Engineer: The target is an SRPBCC family protein from Pseudomonadota, possibly a single domain: MTIVVTDFIKAPIERVWMIVADFSGLKRWHPEVVQCETVGHGVGALRTVHFRDWWATERLERLDGLEHVIKYTVVECSRVANIGVKGCITLTPLSAESTRIDWVAGLDARSEHAADVNMALKAYYPTRIGHLKAALGLLG

The starting antibody Fv is: VH: EVQLVQSGRGLVRPGGSLRLSCAASGFTFSLTEMSWVRQGPGMGLEWVSTITQLGYRTYYVDSVKGRFTISRDNSKDTLFLHMTSLRAEDTAVYYCAKHGTGPDSESSFDSWGQGTLVTVSS VL: DIVMTQSPSTLSASVGDRVTITCRASQSIYDGLAWYQQKPGKAPKLLMYKASNLHTGVPSRFSGSGSGTEFTLTISSLQTDDFATYYCQKYYLNKFTFGPGTKVEIK

Modelled complex:
């Protein structure tokens, strides 16, 4: 019921990880983010990400620099249907200059909102990976 | 079916303190953003404060920052406004308000309490 | 800060009249606007949200339009129940601002 988005990034894994793992730095590379507020550091930290007409607060659940895994949960949201979404980004090195990104996310299948929310995430996340590529200086 | 029942009126002197309460029923309180909105005598509506579902974020109009604290007790479905350093210009009817939870309605106040008159006078 | 204005401040009208109230924002708020009705001594009631969506239970003679910086609330045929004060309200980044209000009175 969760969705998976996979893509390939022509950059060393540590360069990609530096951007993805920076929980408080989302505004620096995500053009739709108007404001990002963070409380705390490491697991348990909260970030409130503001877009033009909606916001979400995400809690950091896992940050593993050895395995290149970051996990988060949406704990509050202006769009109530999105509360409880969990996300996991995993990076895998393909070569010294190439990285695979796997983004697994979704709402529990028991939620009445799961189908609509997960479909929207699947449609949106390729665009967000495009923003990550742009931040790494990779031309389309 | 949605009900927001507020505490009774308050009379305080300038510099005094008062705590307002709003008991909620008929909706899932812990999934709902809540706000306070006030109206001075003969005046228009003024948003005062908002608190998010679990209280991780609170927001205030500039004129009350540092003096007012919004809070909620999700185990008792109750919203609060703790007011300190009260001034004459804080005299108003204070309404608690429920944000919408349907699509596109979350930026509006779809249910309101009956209002609590707060008078700040020497 | 986004400043909200309303025009007219007071409007005299008769039952059956078409009434239009205008709300303006000092910068674009896209469609992030709500309308409220308030009668003396009572809490406000939500009429419209997201500029043009009619709130449940509100009579269809109420309609809203606009985007960006200019918005209107229209009452197609004024009824006796509609004599009240009307407020617009914007939302941006978890802050709300009401317009100053438009009072609709019996002519």
């Amino acid at each position: 019921m969760t969705i998976v988005v996979t893509d390939f990034i022509k950059a060393p894994i540590e360069r990609v990880w530096m951007i993805v793992a920076d929980f408080s730095g989302l505004k620096r590379w995500h053009p739709e983010v108007v404001q990002c507020e963070t409380v705390g550091h490491g697991v348990g930290a909260l970030r409130t990400v503001h877009f033009r007409d909606w916001w979400a607060t995400e809690r950091l659940e896992r940050l593993d620099g050895l395995e290149h895994v970051i996990k988060y949960t949406v704990v509050e949201c202006s769009r109530v249907a999105n509360i409880g979404v969990k996300g996991c980004i995993t990076l895998t090195p393909l070569s010294a200059e190439s990285t695979r990104i796997d983004w697994v996310a979704g709402l529990d299948a028991r939620s009445e909102h799961a189908a609509d929310v997960n479909m929207a995430l699947k449609a949106y996340y390729p665009t967000r990976i495009g923003h990550l590529k742009a931040a790494l200086g990779l031309l389309g | 079916e949605v009900q927001l029942v507020q505490s009774g009126r308050g009379l305080v002197r300038p510099g005094g303190s008062l705590r307002l309460s709003c008991a909620a029923s008929g909706f899932t309180f812990s999934l709902t953003e809540m706000s306070w909105v006030r109206q001075g005598p003969g005046m228009g509506l003024e948003w005062v404060s908002t608190i998010t579902q679990l209280g991780y974020r609170t927001y205030y109009v500039d004129s009350v920052k540092g003096r007012f604290t919004i809070s909620r007790d999700n185990s008792k479905d109750t919203l609060f406004l703790h007011m300190t350093s009260l001034r004459a210009e804080d005299t108003a009817v204070y309404y608690c308000a429920k944000h919408g939870t349907g699509p596109d309605s979350e930026s509006s106040f779809d249910s309101w309490g009956q209002g609590t008159l707060v008078t700040v006078s020497s | 800060d986004i400043v909200m204005t309303q025009s007219p401040s007071t409007l005299s009208a008769s039952v059956g009249d078409r009434v239009t109230i205008t709300c303006r924002a000092s910068q674009s708020i896209y469609d992030g606007l709500a309308w409220y009705q308030q009668k003396p001594g009572k809490a406000p009631k939500l009429l419209m949200y997201k500029a043009s969506n009619l709130h449940t239970g509100v009579p269809s003679r109420f309609s809203g339009s606009g985007s960006g910086t200019e918005f209107t609330l229209t009452i197609s045929s004024l009824q006796t129940d509609d004599f009240a004060t009307y407020y617009c309200q914007k939302y941006y980044l978890n802050k709300f601002t009401f317009g100053p209000g438009t009072k609709v009175e019996i002519k």

Where is the site?

Analyst: It spans strands carrying E37, L46, H50, W55 and E76, neighbouring loops and the helical V80. All structures and binding effects here are computed, and confirming them would take experiments. Antibody residues carry H: or L: for heavy or light chain, numbered sequentially along each; target residues have no prefix.

Engineer: What happens with H:R57Y and L:Y92F?

Analyst: H:R57, in CDR-H2, forms a salt bridge with E37, while L:Y92 grazes V34 and R52. This mutant is predicted to impair binding severely. It has no reliable placement, plausibly because tyrosine cannot supply the charge that pairs with E37.

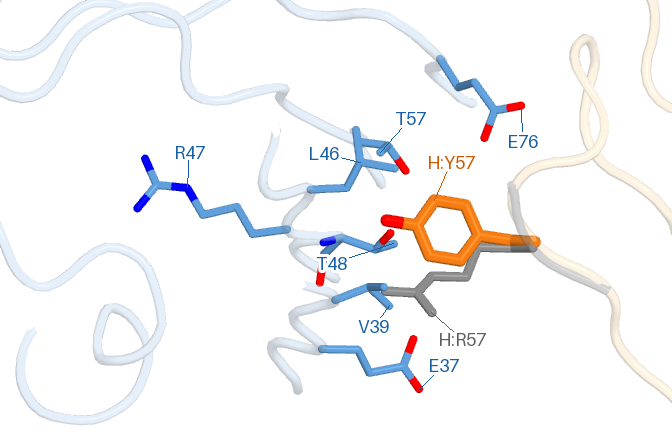
H:R57Y is overlaid on the earlier pose near E37 and T48, with the old side chain gray, the new orange and target residues blue. Throughout, dashed lines are the polar contacts of just the one model drawn; a bond that most other predictions lack is treated as absent in the text.

Engineer: And H:E33Q with H:R57K?

Analyst: H:E33, in CDR-H1, rests on W55, and H:R57 pairs with E37. The edits are predicted to boost binding, making this the working design. Glutamine stays on W55, while lysine keeps the salt bridge and reaches T48. Either that packing or shedding a charge beside tryptophan could contribute.

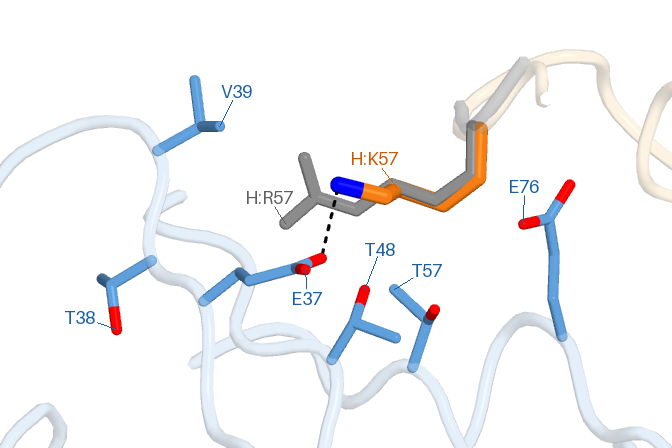
H:R57K is shown near E37 and T48.

Engineer: What about H:G55Y and L:Y91D?

Analyst: The H:G55 backbone hydrogen-bonds to E76, and L:Y91 brushes W55. The pair is expected to hurt badly, leaving the pose uncertain. The CDR-H2 turn may need glycine's flexibility, or aspartate may sit poorly near W55.

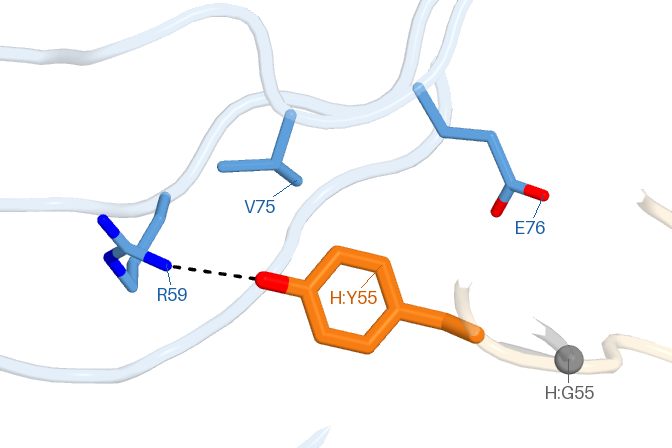
H:G55Y appears beside V75 and E76.

Engineer: How do H:T52H, H:Y56R and L:L93R fare?

Analyst: H:T52 touches W55 and hydrogen-bonds to E76. H:Y56 covers L46, V75 and E76, also bonding to E76 through its backbone, and L:L93 meets V34. This mutant is predicted to diminish binding sharply. No dependable structure emerges, but histidine might crowd W55, and both arginines put charge near hydrophobic side chains.

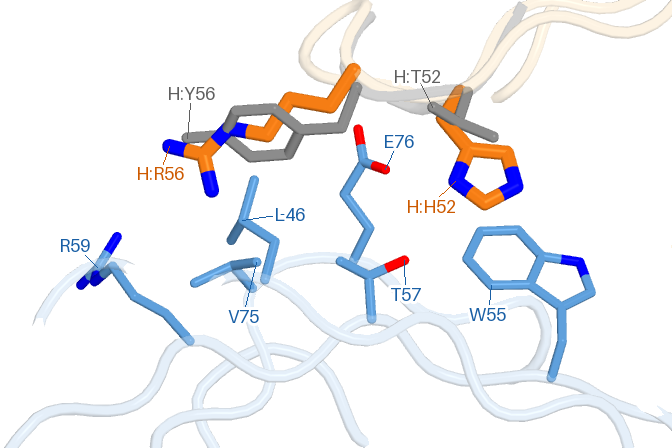
H:Y56R and H:T52H are overlaid on the earlier pose near L46, W55 and E76.

Engineer: Consider H:Y56H with H:K57E.

Analyst: The tyrosine lies over L46, V75 and E76; the lysine contacts E37 and T48. Replacing them is predicted to impair binding greatly. The new contacts are unclear, though glutamate would probably repel E37, and histidine may cover L46 less well.

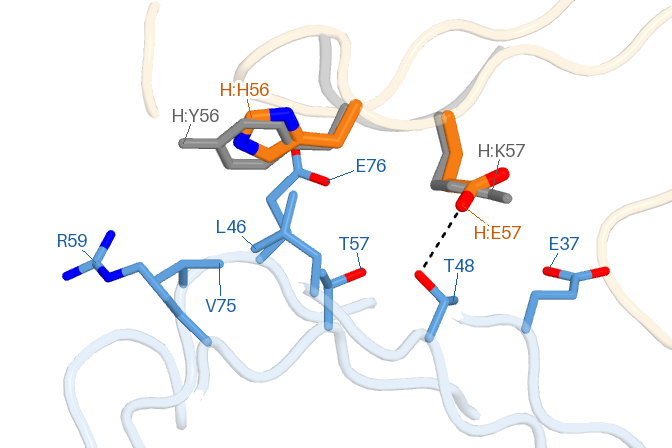
H:Y56H and H:K57E are shown with E37, L46 and E76.

Engineer: What of H:T52V, H:L54S and L:K50D?

Analyst: H:T52 hydrogen-bonds to E76, H:L54 holds it through backbone and packing, and L:K50 in CDR-L2 forms a salt bridge with D53. Together the edits are expected to hurt severely, and no pose is trustworthy. Valine lacks threonine's hydroxyl, serine offers less surface, and aspartate could repel D53; any might matter.

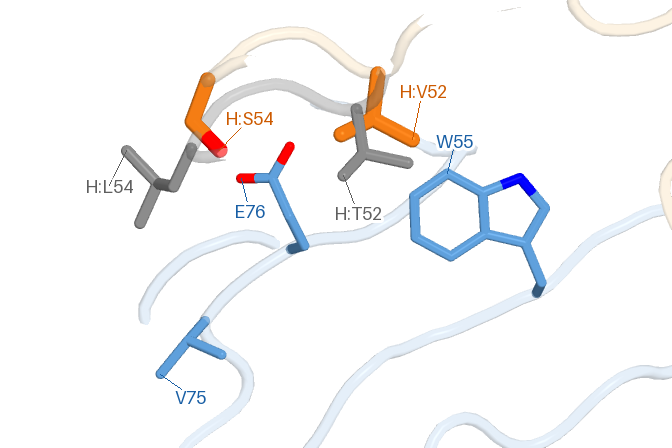
H:T52V and H:L54S appear near W55 and E76.

Engineer: And H:E106A alone?

Analyst: H:E106, in CDR-H3, leans against S78. Alanine is predicted to improve binding and joins the working design. It still touches S78, which suggests that glutamate pays a cost for leaving water without gaining a charged partner.

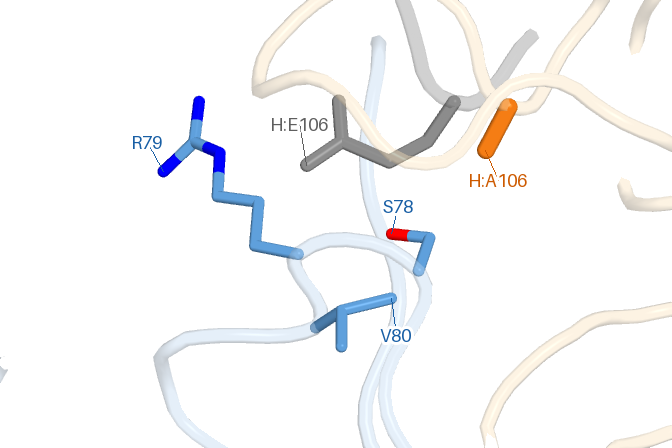
H:E106A is shown beside S78, R79 and V80.

Engineer: How about H:Q33Y, L:L93N and L:N94L?

Analyst: H:Q33 sits on W55. In CDR-L3, L:L93 contacts V34 and H50, and L:N94 hydrogen-bonds to W55. The combination is predicted to diminish binding greatly. Tyrosine bonds to W55 and reaches C77 and S78, and H:Y59 gains hydrogen bonds to E37 and H50. However, L:N93 loses H50, L:L94 shifts to Q35 and H50, and H:T52 comes off W55. The gains apparently cannot offset the disturbed packing.

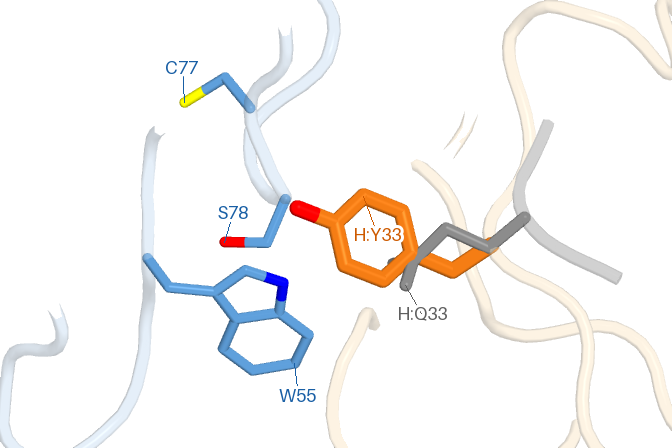
H:Q33Y appears with W55, C77 and S78.

Engineer: What do H:T52G and L:L93I do?

Analyst: The threonine links W55 and E76, and the leucine spans V34 and H50. This mutant is expected to hurt considerably. Glycine scarcely reaches either partner, isoleucine keeps only V34, and L:N94 loses its bond to W55. New hydrogen bonds from H:Q33 and H:K57 seem insufficient to make up for the looser fit.

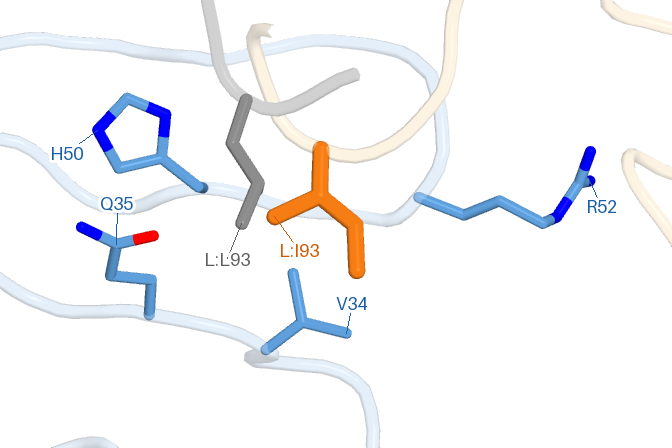
L:L93I is shown near V34 and H50.

Engineer: Take H:Y56L, H:S107H and L:N94G.

Analyst: H:Y56 covers L46, V75 and E76, H:S107 has no stable contact, and L:N94 bonds to W55. These edits are predicted to boost binding, and all enter the working design. Leucine gives up V75 but retains L46 and E76, including the backbone bond. Histidine hydrogen-bonds to the D53 backbone, while glycine leaves W55 and skims H50. The new CDR-H3 bond may drive the gain, though no edit is isolated.

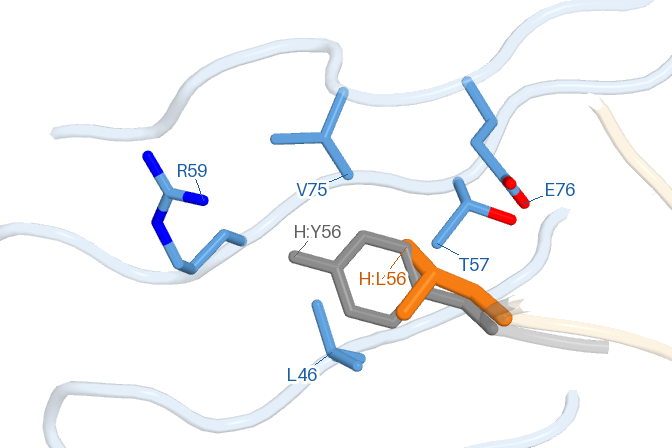
H:Y56L appears beside L46, V75 and E76.

Engineer: What about H:Q33F, H:L54S and H:K57L?

Analyst: Glutamine touches W55, leucine holds E76, and lysine engages E37 and T48. The mutant is predicted to impair binding severely, with no credible pose. Losing the positive charge opposite E37 is again a likely contributor, although the other edits may share responsibility.

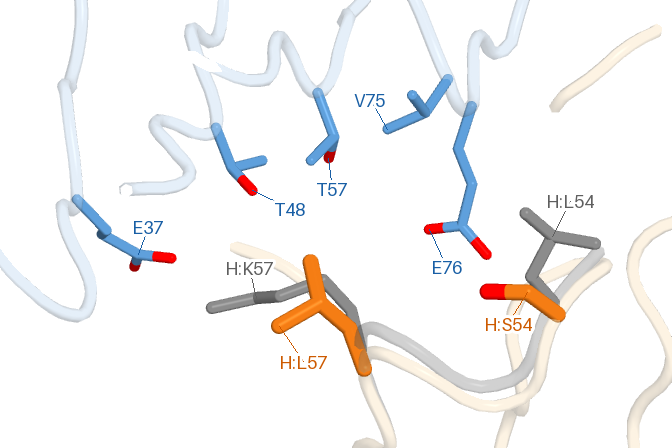
H:K57L and H:L54S are overlaid on the earlier pose near E37 and E76.

Engineer: And H:Q53E with L:Y91S?

Analyst: H:Q53 hydrogen-bonds to E76 and the C77 backbone and touches I83; L:Y91 lightly meets H50 and W55. The pair is expected to hurt badly. Its geometry is unresolved, but glutamate's side chain cannot donate a hydrogen bond as glutamine's does, and it may repel E76.

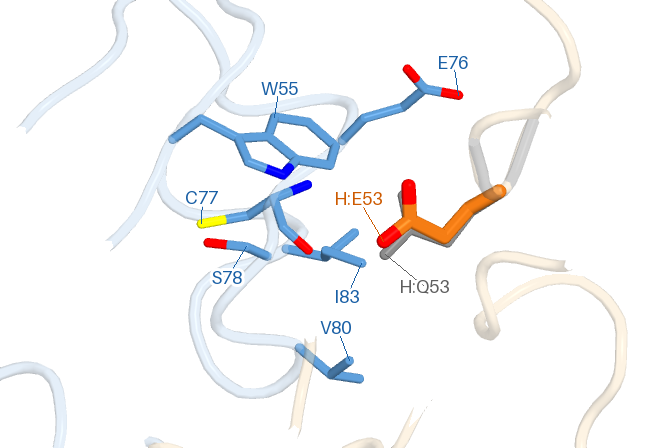
H:Q53E is overlaid on the earlier pose near E76, C77 and I83.

Engineer: How does H:A106P compare?

Analyst: Alanine rests against S78. Proline is predicted to leave binding about unchanged, so alanine stays. Proline makes the same contact, suggesting that either compact, uncharged residue suffices.

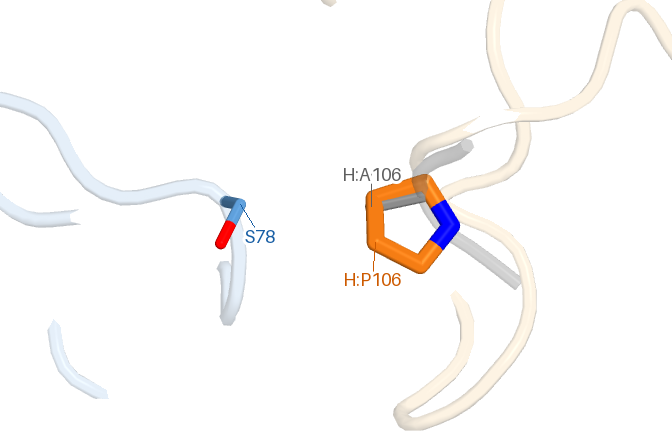
H:A106P is shown beside S78.

Engineer: What happens with H:Y59L and L:Y30T?

Analyst: H:Y59 grazes E37 and H50, and L:Y30 in CDR-L1 lies against R52. This mutant is predicted to diminish binding. Threonine still meets R52, but H:L59 has no lasting contact, and H:L31 loses V80. Both rings may provide useful surface, whose loss outweighs relieving the like-charge approach of L:D31 to D53.

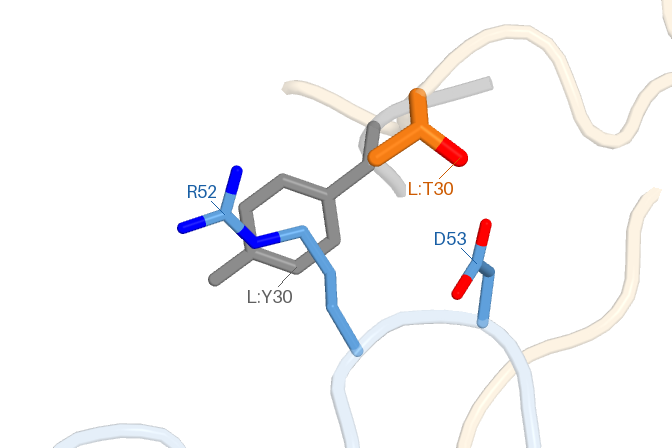
L:Y30T appears near R52 and D53.

Engineer: And H:L54F with L:G94N?

Analyst: H:L54 holds E76, and L:G94 skims H50. The edits are expected to hurt. Phenylalanine preserves the E76 contacts and asparagine hydrogen-bonds to H50, while H:K57 loses T48. These contacts do not clearly explain the decline.

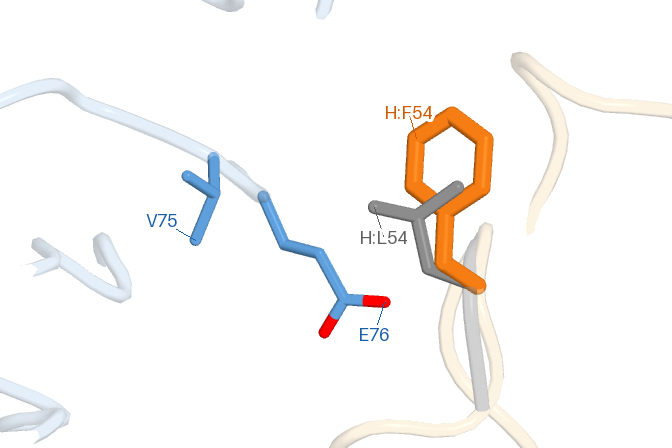
H:L54F is shown with V75 and E76.

Engineer: Which design comes out best overall?

Analyst: The working design with H:E33Q, H:Y56L, H:R57K, H:E106A, H:S107H and L:N94G. Its interface is confidently modelled, and it is predicted to improve binding greatly over the start: VH: EVQLVQSGRGLVRPGGSLRLSCAASGFTFSLTQMSWVRQGPGMGLEWVSTITQLGLKTYYVDSVKGRFTISRDNSKDTLFLHMTSLRAEDTAVYYCAKHGTGPDSAHSFDSWGQGTLVTVSS VL: DIVMTQSPSTLSASVGDRVTITCRASQSIYDGLAWYQQKPGKAPKLLMYKASNLHTGVPSRFSGSGSGTEFTLTISSLQTDDFATYYCQKYYLGKFTFGPGTKVEIK

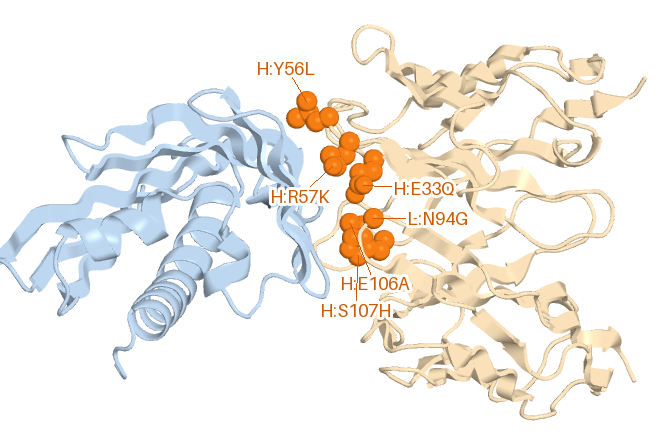
The whole final complex shows the target in pale blue and the binder in pale orange, with changed side chains as orange spheres.

Engineer: What does this target want from a binder?

Analyst: The predictions favor a CDR-H2 that holds E76 through backbone hydrogen bonds from H:Q53 to H:L56, with glycine retained at H:55. They favor threonine at H:52 between W55 and E76, a hydrophobic residue at H:56 over L46, and a positive charge at H:57 facing E37.

Around that core, they favor H:Q33 on W55, a compact neutral residue at H:106 against S78, H:H107 and L:K50 at D53, and L:L93 across V34 and H50. They disfavor acidic side chains facing E37, E76 or D53, and extra contacts bought by disturbing the packing around W55. Only H:106 is edited alone, so the other preferences are inferences from combined edits.